Scientist: The target is a bacterial ribosomal subunit interface protein, possibly one domain of it: MQVQINTDKNIKGGVPLSNHVQALLETRLHRYRDRLTRIEAHLSDENGHKSGSGGDDKRCVMEARPRGLHPLAVTHVAGNLDQALTGACEKLERLLESTLSQLDDPRGKPLENFD

The starting antibody Fv, numbered sequentially along each chain, is: VH: QVQLVQSGAEVKKPGSSVKVSCKASGGSLSRHYMGWVRQAPGQGLEWVGSVFVEINKANYARKFQGRVTITADKSSNIAYMELTSLRFEDTAVYYCARGLTRTLDDPAYTLYIGYGVWGQGTTVTVSS VL: QSALTQPPSASGSPGQSVTISCTGTYNDVKDLNYVSWYQQHAGKVPKLMIFEVSKRPSGVPDRFSGSKSGNTASLTVSGLQAEDEADYYCSSEVSGTTTYVFGGGTKLTVL

Computed backbone of the complex, before any changes:
């Protein structure tokens, strides 16, 4: 399982942040390490150039690449980077559980709404 | 209903650059791949690259690596493809196309590279 | 030469079934888990007919079906009609990458 971390210009990135995100994903998603080829995390600050308080929104988008499936994605917004990251990771964990359990038990796939 | 409208035809000289735009109406690009596919006269379809619009992250066919830049502006709902160092062989119709997306539990979704909506195409002619 | 090989042409009479093949020629496209099929009439934009091997988008007739076996995907057009005369392209994601490839195309002629 390969992990990649990207940030927008409003977020101070670097090796410490990348190591933190990698450790979190490897810990929380350990049971899926053989089912995933890649996870990409994107961190952004939705209010990054505003000087006011009370509106700093951090966004985390995670894209996971399961073996034999199309990519899956989640988005989480929170008041700080750590909360955005943790919330996105929790959503991805639930999404992987539901998606991969249906693949492992392939009783008739229902028609799905595509956009 | 989503529609993709591309910028107009271009005539370019070898060594120059072209930037094609693709504007969506009737739906968002944010949770989709946007692909670029070209077709030279009398030839088949050739994938150039794509961008995951939500995070503006692009991937390119190896043939175009280093000469192509694909971007998106999710606030304006426009995707772009720029091709540099143009050659005669780059003469083609360039299509943008939106990949399918299945929403599971918001904000969770599945991204597909299969292209369900296509722009009208932009003819790029490279001649001296 | 494309990493996905299609026959250059196929033909059939109205009412018959025609199958168009798409074979992965590199190890990294042989899985064919993400195969899509596109129809293109002369002078028109391509239309998605099949995605994820066998799924049909809304509005595509059920006489278009997709399958795979080994490193070969297949599009079957049953109950062939005159309007099915078009070019057909398969496509796939390249395994271990985030890139995409088209087959060379098959011209389907209705006799």
């Amino acid at each position: 399982m390969q992990v990649q971390i990207n940030t927008d210009k409003n977020i101070k990135g670097g090796v410490p942040l990348s190591n933190h995100v990698q450790a979190l994903l490897e810990t929380r998603l350990h049971r899926y390490r053989d089912r995933l080829t890649r996870i990409e995390a994107h961190l952004s600050d939705e209010n990054g150039h505003k000087s006011g308080s009370g509106g700093d929104d951090k966004r985390c988008v995670m894209e996971a690449r399961p073996r034999g499936l199309h990519p899956l994605a989640v988005t989480h917004v929170a008041g700080n980077l750590d909360q955005a990251l943790t919330g996105a990771c929790e959503k991805l964990e639930r999404l992987l559980e539901s998606t991969l359990s249906q693949l492992d038990d392939p009783r008739g796939k229902p028609l799905e709404n595509f956009d | 209903q989503v529609q993709l409208v591309q910028s107009g035809a271009e005539v370019k000289k070898p060594g120059s650059s072209v930037k094609v735009s693709c504007k969506a109406s009737g739906g968002s690009l944010s949770r989709h791949y946007m692909g670029w596919v070209r077709q030279a006269p009398g030839q088949g379809l050739e994938w150039v690259g794509s961008v995951f619009v939500e995070i503006n992250k692009a991937n390119y066919a190896r043939k175009f690596q280093g000469r192509v830049t694909i971007t998106a502006d999710k606030s304006s709902n426009i995707a772009y493809m720029e091709l540099t160092s143009l050659r005669f062989e780059d003469t083609a119709v360039y299509y943008c196309a939106r990949g399918l997306t299945r929403t599971l539990d918001d904000p969770a979704y599945t991204l597909y590279i299969g292209y369900g909506v296509w722009g009208q195409g932009t003819t790029v002619t490279v001649s001296s | 030469q494309s990493a996905l090989t299609q026959p250059p042409s196929a033909s059939g009479s109205p009412g018959q079934s025609v199958t168009i093949s798409c074979t992965g020629t590199y190890n990294d496209v042989k899985d064919l888990n993400y195969v899509s099929w596109y129809q293109q009439h002369a002078g028109k934009v391509p239309k998605l007919m099949i995605f994820e091997v066998s799924k049909r988008p809304s509005g595509v007739p059920d006489r278009f079906s997709g399958s795979k076996s080994g490193n070969t995907a297949s599009l079957t057009v049953s109950g062939l009609q005159a309007e099915d005369e078009a070019d057909y392209y398969c496509s796939s994601e390249v395994s271990g990458t985030t890139t995409y490839v088209f087959g060379g195309g098959t011209k389907l002629t209705v006799l």

Colleague: Every structure and binding outcome here is a computational prediction, not an assay result.

Scientist: With H: and L: marking the binder's heavy and light chains, and target residues unprefixed, is H:T110H/H:Y112L worth making?

Colleague: Probably not; binding is predicted to fall sharply. In CDR-H3, H:Thr110 rests against Leu72, and H:Tyr112 against His70 and Phe114. The variant has no reliable pose, and we can't tell from this pair which swap does the harm.

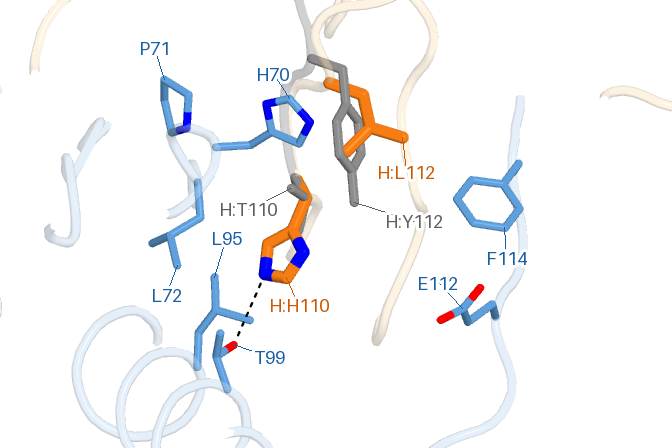
H:T110H/H:Y112L near His70, Leu72 and Phe114, with old side chains gray, new ones orange and target residues blue. Throughout, dashed lines are the polar contacts of just the one model drawn; the text counts only contacts that most of the models share.

Scientist: Does H:A108F/H:L111M cost us anything in binding?

Colleague: Yes, a loss is predicted. H:Ala108 only grazes Ala73, Val74 and Leu95, while H:Leu111 lies against Pro71 and hydrogen-bonds to it, backbone to backbone. The new placement is uncertain, so either the added ring or the more flexible methionine could be responsible.

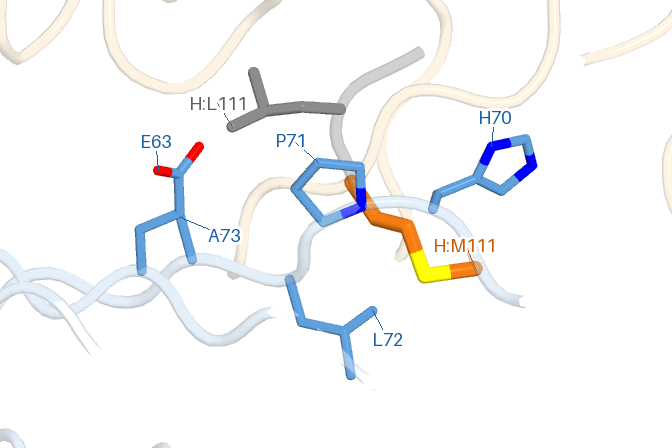
H:L111M beside Pro71, Leu72 and Ala73.

Scientist: Is the H:I55T/H:T101F variant a weaker or stronger partner?

Colleague: Much weaker, the prediction says. H:Ile55 in CDR-H2 covers the strand residues His42 and Val61, and H:Thr101 in CDR-H3 bonds to the backbone of Asp115. Threonine offers less nonpolar surface and phenylalanine adds bulk, but without a dependable pose neither can be singled out.

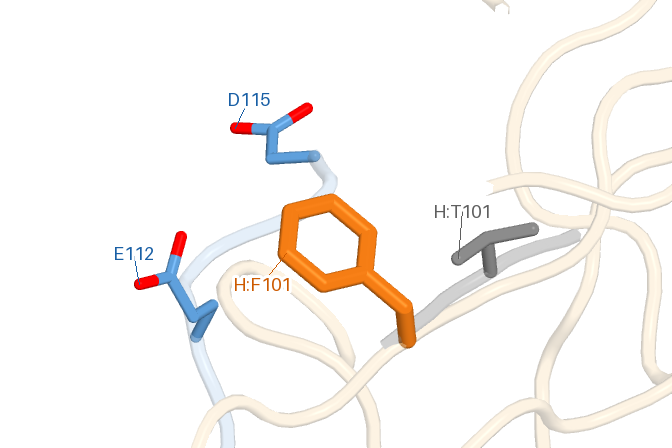
H:T101F near Glu112 and Asp115.

Scientist: Say whether H:A108W raises binding.

Colleague: It doesn't; it lowers predicted binding greatly, and no convincing complex forms. Alanine's light contact with Ala73, Val74 and Leu95 might look like space to fill. I infer that there is little room for a large ring, which also fits the earlier phenylalanine.

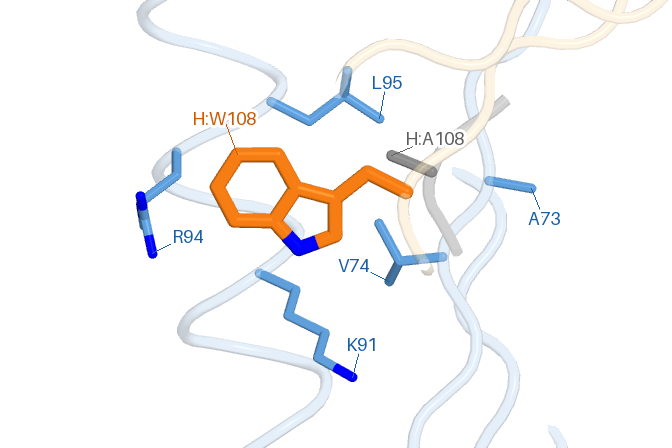
H:A108W among Ala73, Val74, Lys91 and Leu95.

Scientist: I'm thinking about H:L111P/H:Y112R. Worth it?

Colleague: Probably not; a steep drop is expected. Proline lacks the amide hydrogen that H:Leu111 could offer Pro71, and arginine puts a charge where H:Tyr112 meets His70 and Phe114. Both are plausible problems, though the pose is too uncertain to confirm either.

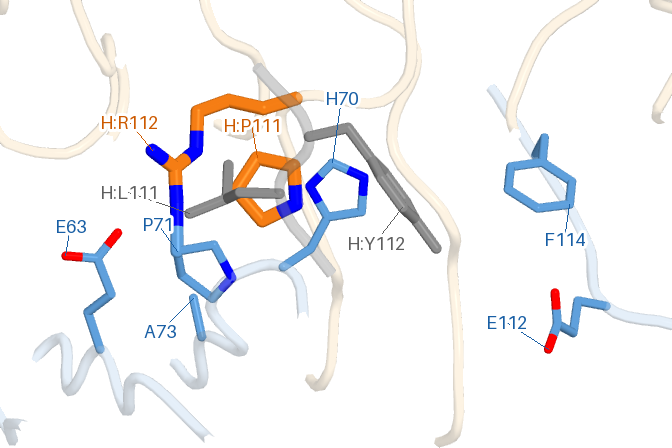
H:L111P/H:Y112R near His70, Pro71 and Phe114.

Scientist: Does H:L111S/L:F51T cost us any binding?

Colleague: Yes, a great deal in the prediction, with no trustworthy pose left. H:Leu111 covers Pro71, and the framework residue L:Phe51 touches Phe114. Small polar side chains probably serve those nonpolar surfaces poorly, but the two effects can't be separated.

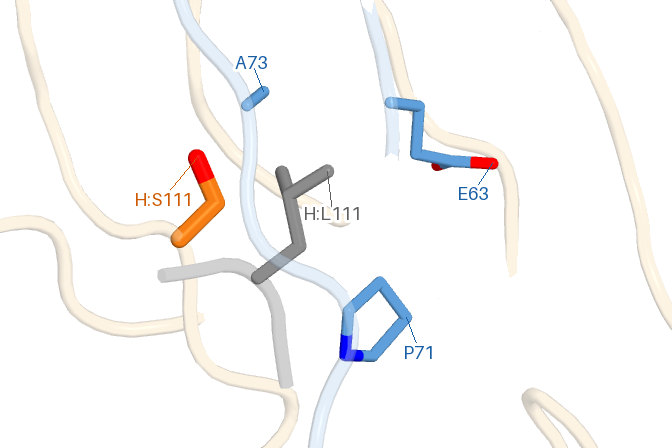
H:L111S near Glu63, Pro71 and Ala73.

Scientist: Is H:T101L/H:A108I a weaker or stronger partner?

Colleague: Far weaker, as modelled. H:Thr101 has its backbone bond to Asp115 beforehand, and the new contacts can't be read with confidence. Another enlargement of H:Ala108 fits the idea of crowding near Val74 and Leu95, although the leucine may contribute.

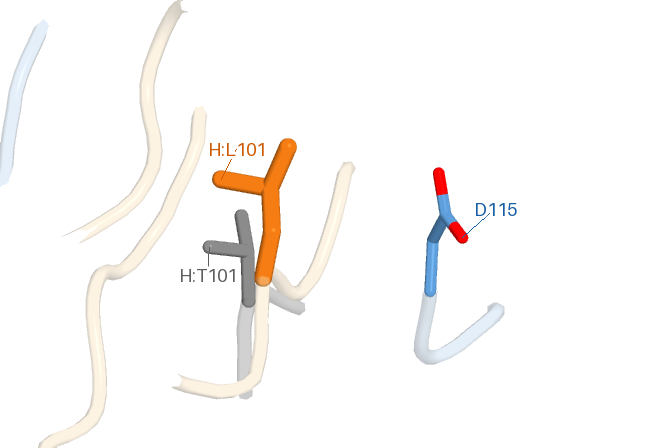
H:T101L beside Asp115.

Scientist: Say whether H:Y112L alone raises binding.

Colleague: It doesn't; predicted binding drops steeply. The tyrosine's contact with His70 and Phe114 gives way to an unresolved pose. This swap could account for the first step's loss by itself, so that step says little about H:T110H.

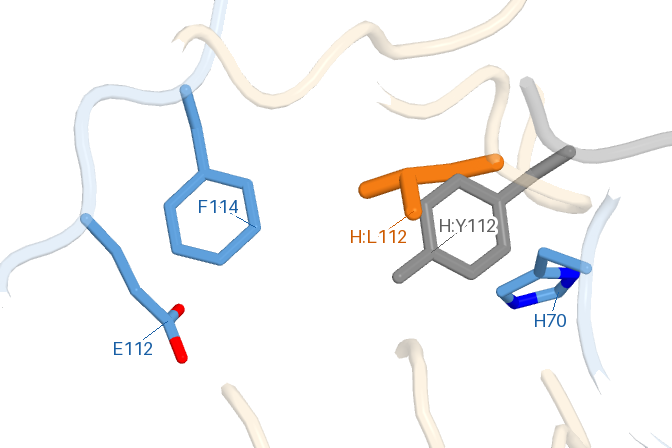
H:Y112L near His70, Glu112 and Phe114.

Scientist: What about H:Y112T/L:Y34M? Worth it?

Colleague: Probably, yes. A gain in binding is predicted, and this becomes the working design. H:Thr112 makes no lasting target contact. In CDR-L1, L:Met34 keeps the tyrosine's contact with Leu69 and His70, but gives up Gly68 and a hydrogen bond to the Leu69 backbone.

Elsewhere, H:Pro107 gains a backbone bond to Thr75 and L:Lys55 a salt bridge to Glu112, while H:Arg98 loses packing against Asp115 and H:Arg31 nears the like-charged Arg59. The interface may be resettling. Neither swap earns the credit alone, but a ring at H:112 is evidently dispensable here.

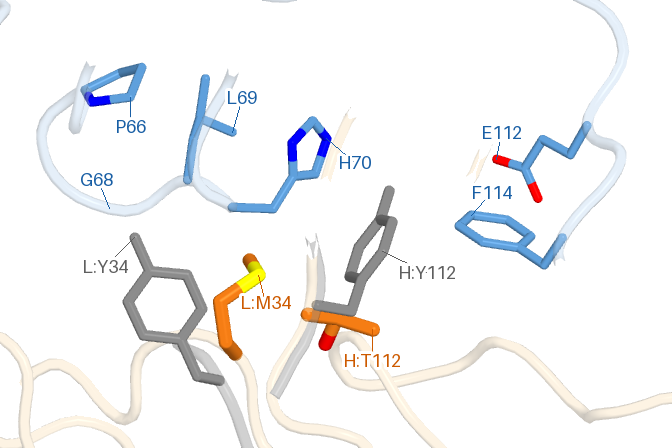
H:Y112T/L:Y34M near Gly68, Leu69, His70 and Phe114.

Scientist: Does adding H:P107D cost us anything?

Colleague: No, it gains predicted binding, and we carry it forward. Like the proline, aspartate bonds to the Thr75 backbone and touches Thr75 and Lys91, but it adds a salt bridge to that helix lysine. The charge pairing probably helps, and H:Leu104 also comes against Leu95.

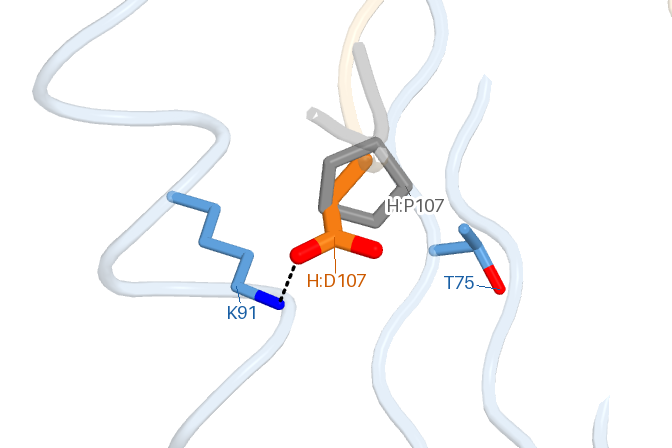
H:P107D beside Thr75 and Lys91.

Scientist: Is the H:D107K variant a weaker or stronger partner?

Colleague: Weaker, it appears from the model. The Thr75 contacts survive, but the salt bridge and packing with Lys91 disappear. A positive side chain is presumably unwelcome beside another, so the aspartate stays.

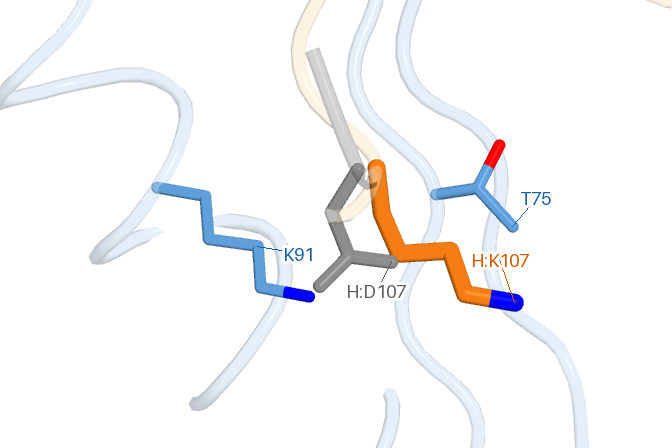
H:D107K beside Thr75 and Lys91.

Scientist: Say whether going back with L:M34Y raises binding.

Colleague: It doesn't; it lowers the predicted binding. Both side chains touch Leu69 and His70. With tyrosine, H:Thr112 meets His70 in place of H:Thr110, and L:Glu52 reaches Phe114. Those shifts don't clearly explain the loss, but this single swap does favor methionine in the working design.

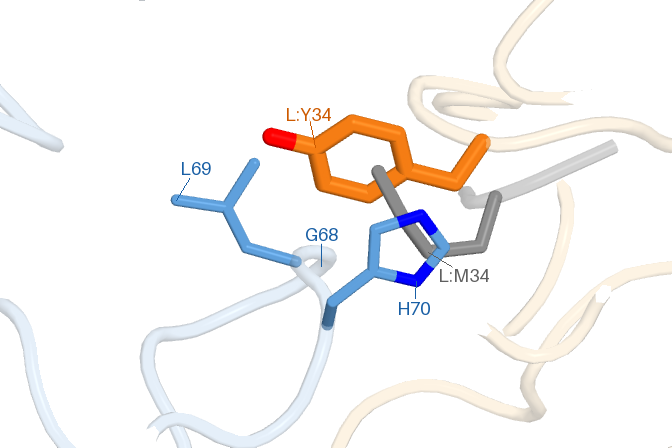
L:M34Y near Gly68, Leu69 and His70, with the old binder laid onto the new pose.

Scientist: I'm thinking about H:D107G/L:M34L. Worth it?

Colleague: Not for binding; little change is expected, so the working design stands. Leucine keeps methionine's contacts with Leu69 and His70. Glycine retains the Thr75 backbone bond but loses the side-chain contacts, including the salt bridge. Meanwhile H:Asp106 makes a backbone hydrogen bond with Lys91, and H:Tyr109 touches Val74 and bonds to Thr75. These neighbours, or the leucine, may compensate.

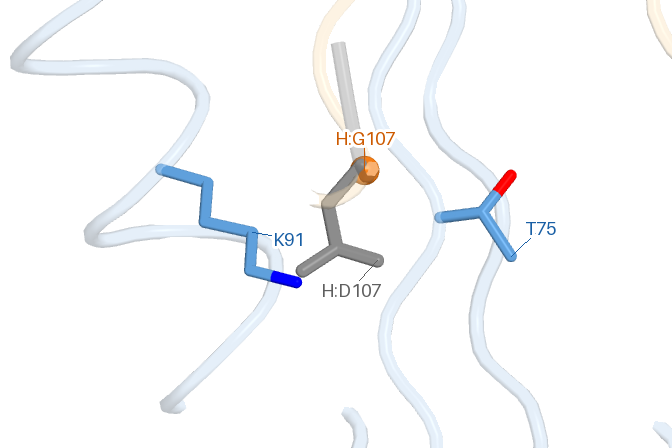
H:D107G beside Thr75 and Lys91.

Scientist: Does H:F52W cost us anything in binding?

Colleague: Yes, binding is predicted to decline. This CDR-H2 phenylalanine lies over Val61 and Glu63, and tryptophan keeps both while reaching Ala73. New hydrogen bonds also link H:Glu54 to Thr75 and L:Glu52 to His70. The contacts don't account for the loss; a larger footprint need not be a better fit.

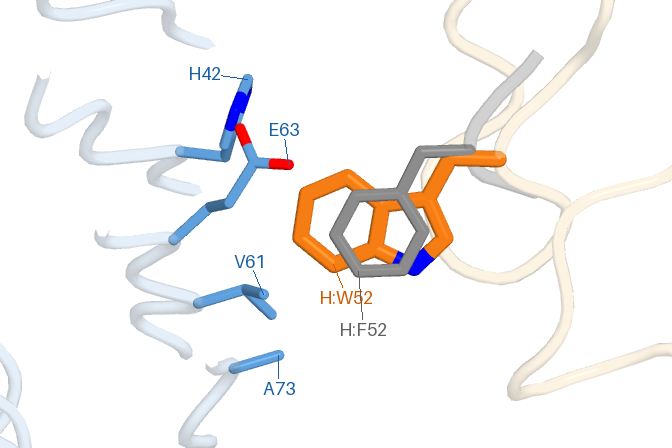
H:F52W near Val61, Glu63 and Ala73.

Scientist: Is H:T101Y a weaker or stronger partner?

Colleague: Weaker, by the prediction. Tyrosine preserves the backbone bond to Asp115 and adds packing against it, while H:Ala108 settles against Leu95. Nothing there explains the decline, though the earlier variant with phenylalanine at this position also fared poorly.

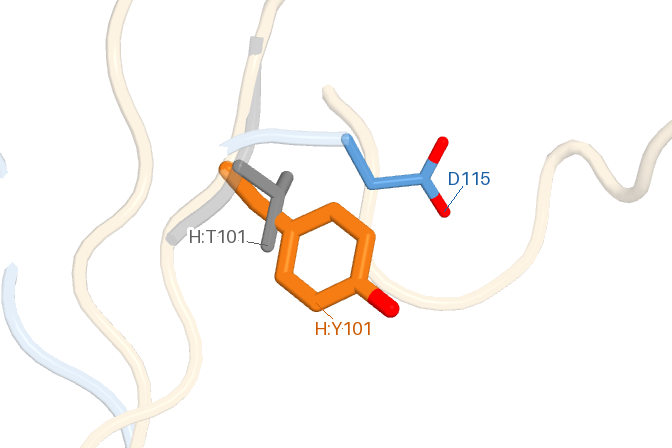
H:T101Y beside Asp115.

Scientist: Say whether H:T101I/H:T110Y raises binding.

Colleague: It does, as computed, and it becomes the working design. Isoleucine keeps the backbone bond to Asp115. Where H:Thr110 touches only His70 and Leu72, tyrosine also reaches Leu95, Thr99 and Phe114, and hydrogen-bonds to Thr99. A ring with a polar tip plausibly suits this mostly nonpolar patch, although neither swap is tested alone.

Elsewhere, H:Leu100 meets Asp115 and L:Glu52 bonds to His70. H:His32 leaves Asp115, H:Arg98 loses its salt bridge there, and H:Phe52 slips off Val61.

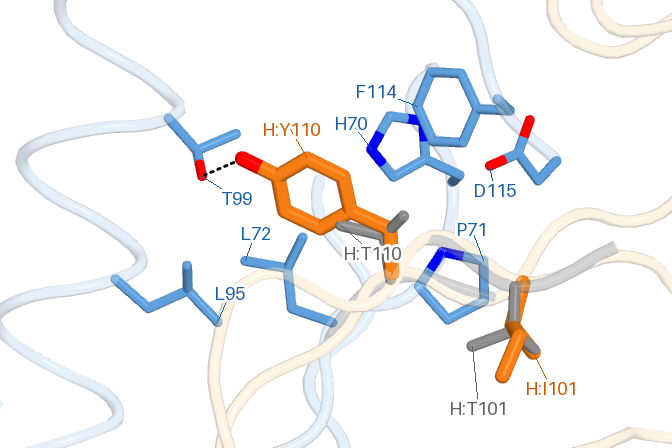
H:T101I/H:T110Y near His70, Leu72, Leu95, Thr99, Phe114 and Asp115.

Scientist: And H:R102S/H:D107E, is that worth it?

Colleague: Not for binding; it is expected to stay about level, so we keep neither swap. Serine touches Phe114 as the arginine does and adds a hydrogen bond to the Asn113 backbone. Glutamate keeps the Thr75 bond and the Lys91 salt bridge, but loses packing against that lysine. Either both swaps are tolerated or their effects cancel.

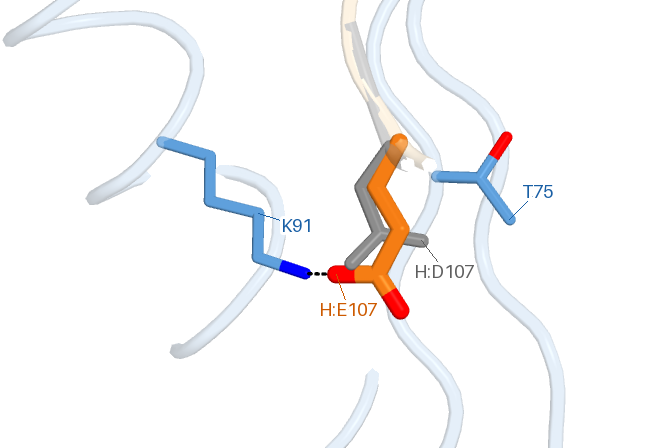
H:D107E beside Thr75 and Lys91.

Scientist: Which design comes out best overall?

Colleague: The one carrying H:T101I/H:P107D/H:T110Y/H:Y112T/L:Y34M. It is predicted to bind far better than the start, with a confidently modelled interface.

Its sequence is: VH: QVQLVQSGAEVKKPGSSVKVSCKASGGSLSRHYMGWVRQAPGQGLEWVGSVFVEINKANYARKFQGRVTITADKSSNIAYMELTSLRFEDTAVYYCARGLIRTLDDDAYYLTIGYGVWGQGTTVTVSS VL: QSALTQPPSASGSPGQSVTISCTGTYNDVKDLNMVSWYQQHAGKVPKLMIFEVSKRPSGVPDRFSGSKSGNTASLTVSGLQAEDEADYYCSSEVSGTTTYVFGGGTKLTVL

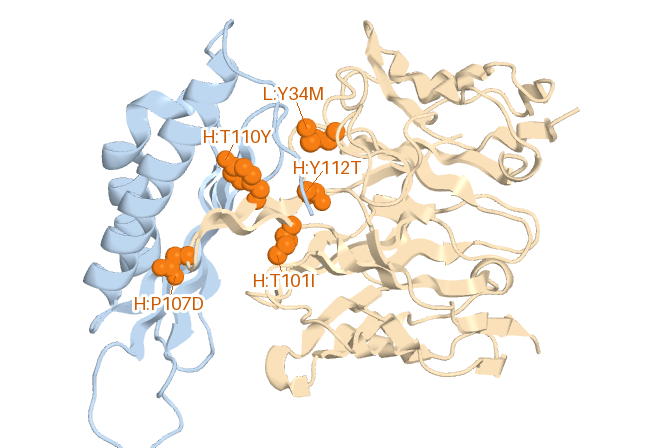
The whole final complex, with the target pale blue, the binder pale orange and side chains that differ from the start as orange spheres.

Scientist: So what does this target want from a binder?

Colleague: The predictions favor a CDR-H3 that pairs backbone to backbone with Pro71, Ala73 and Thr75, through H:111, H:109 and H:107, and with Asp115 through H:101. They favor an acid at H:107 facing Lys91, though glycine holds level in one pairing. Tyrosine at H:110, spanning Leu72, Leu95, Thr99 and Phe114, is favored together with isoleucine at H:101. At L:34, methionine or perhaps leucine suits Leu69 and His70, alongside threonine at H:112.

Around that core, the best model keeps nonpolar side chains at H:111 against Pro71, H:55 against His42 and Val61, and L:51 against Phe114. H:Tyr33 hydrogen-bonds to Glu63 and Arg65, and opposite charges pair H:Glu54 with Arg59, H:Lys57 with Glu40, and L:Glu93 with Arg65, though none of these four is varied.

The predictions argue against bulk at H:108, lysine at H:107, tryptophan at H:52, tyrosine at H:101 or L:34, and, in the starting design, leucine at H:112. Every variant replacing H:Leu111 also loses predicted binding, always with a second swap present, so keeping it is the cautious choice.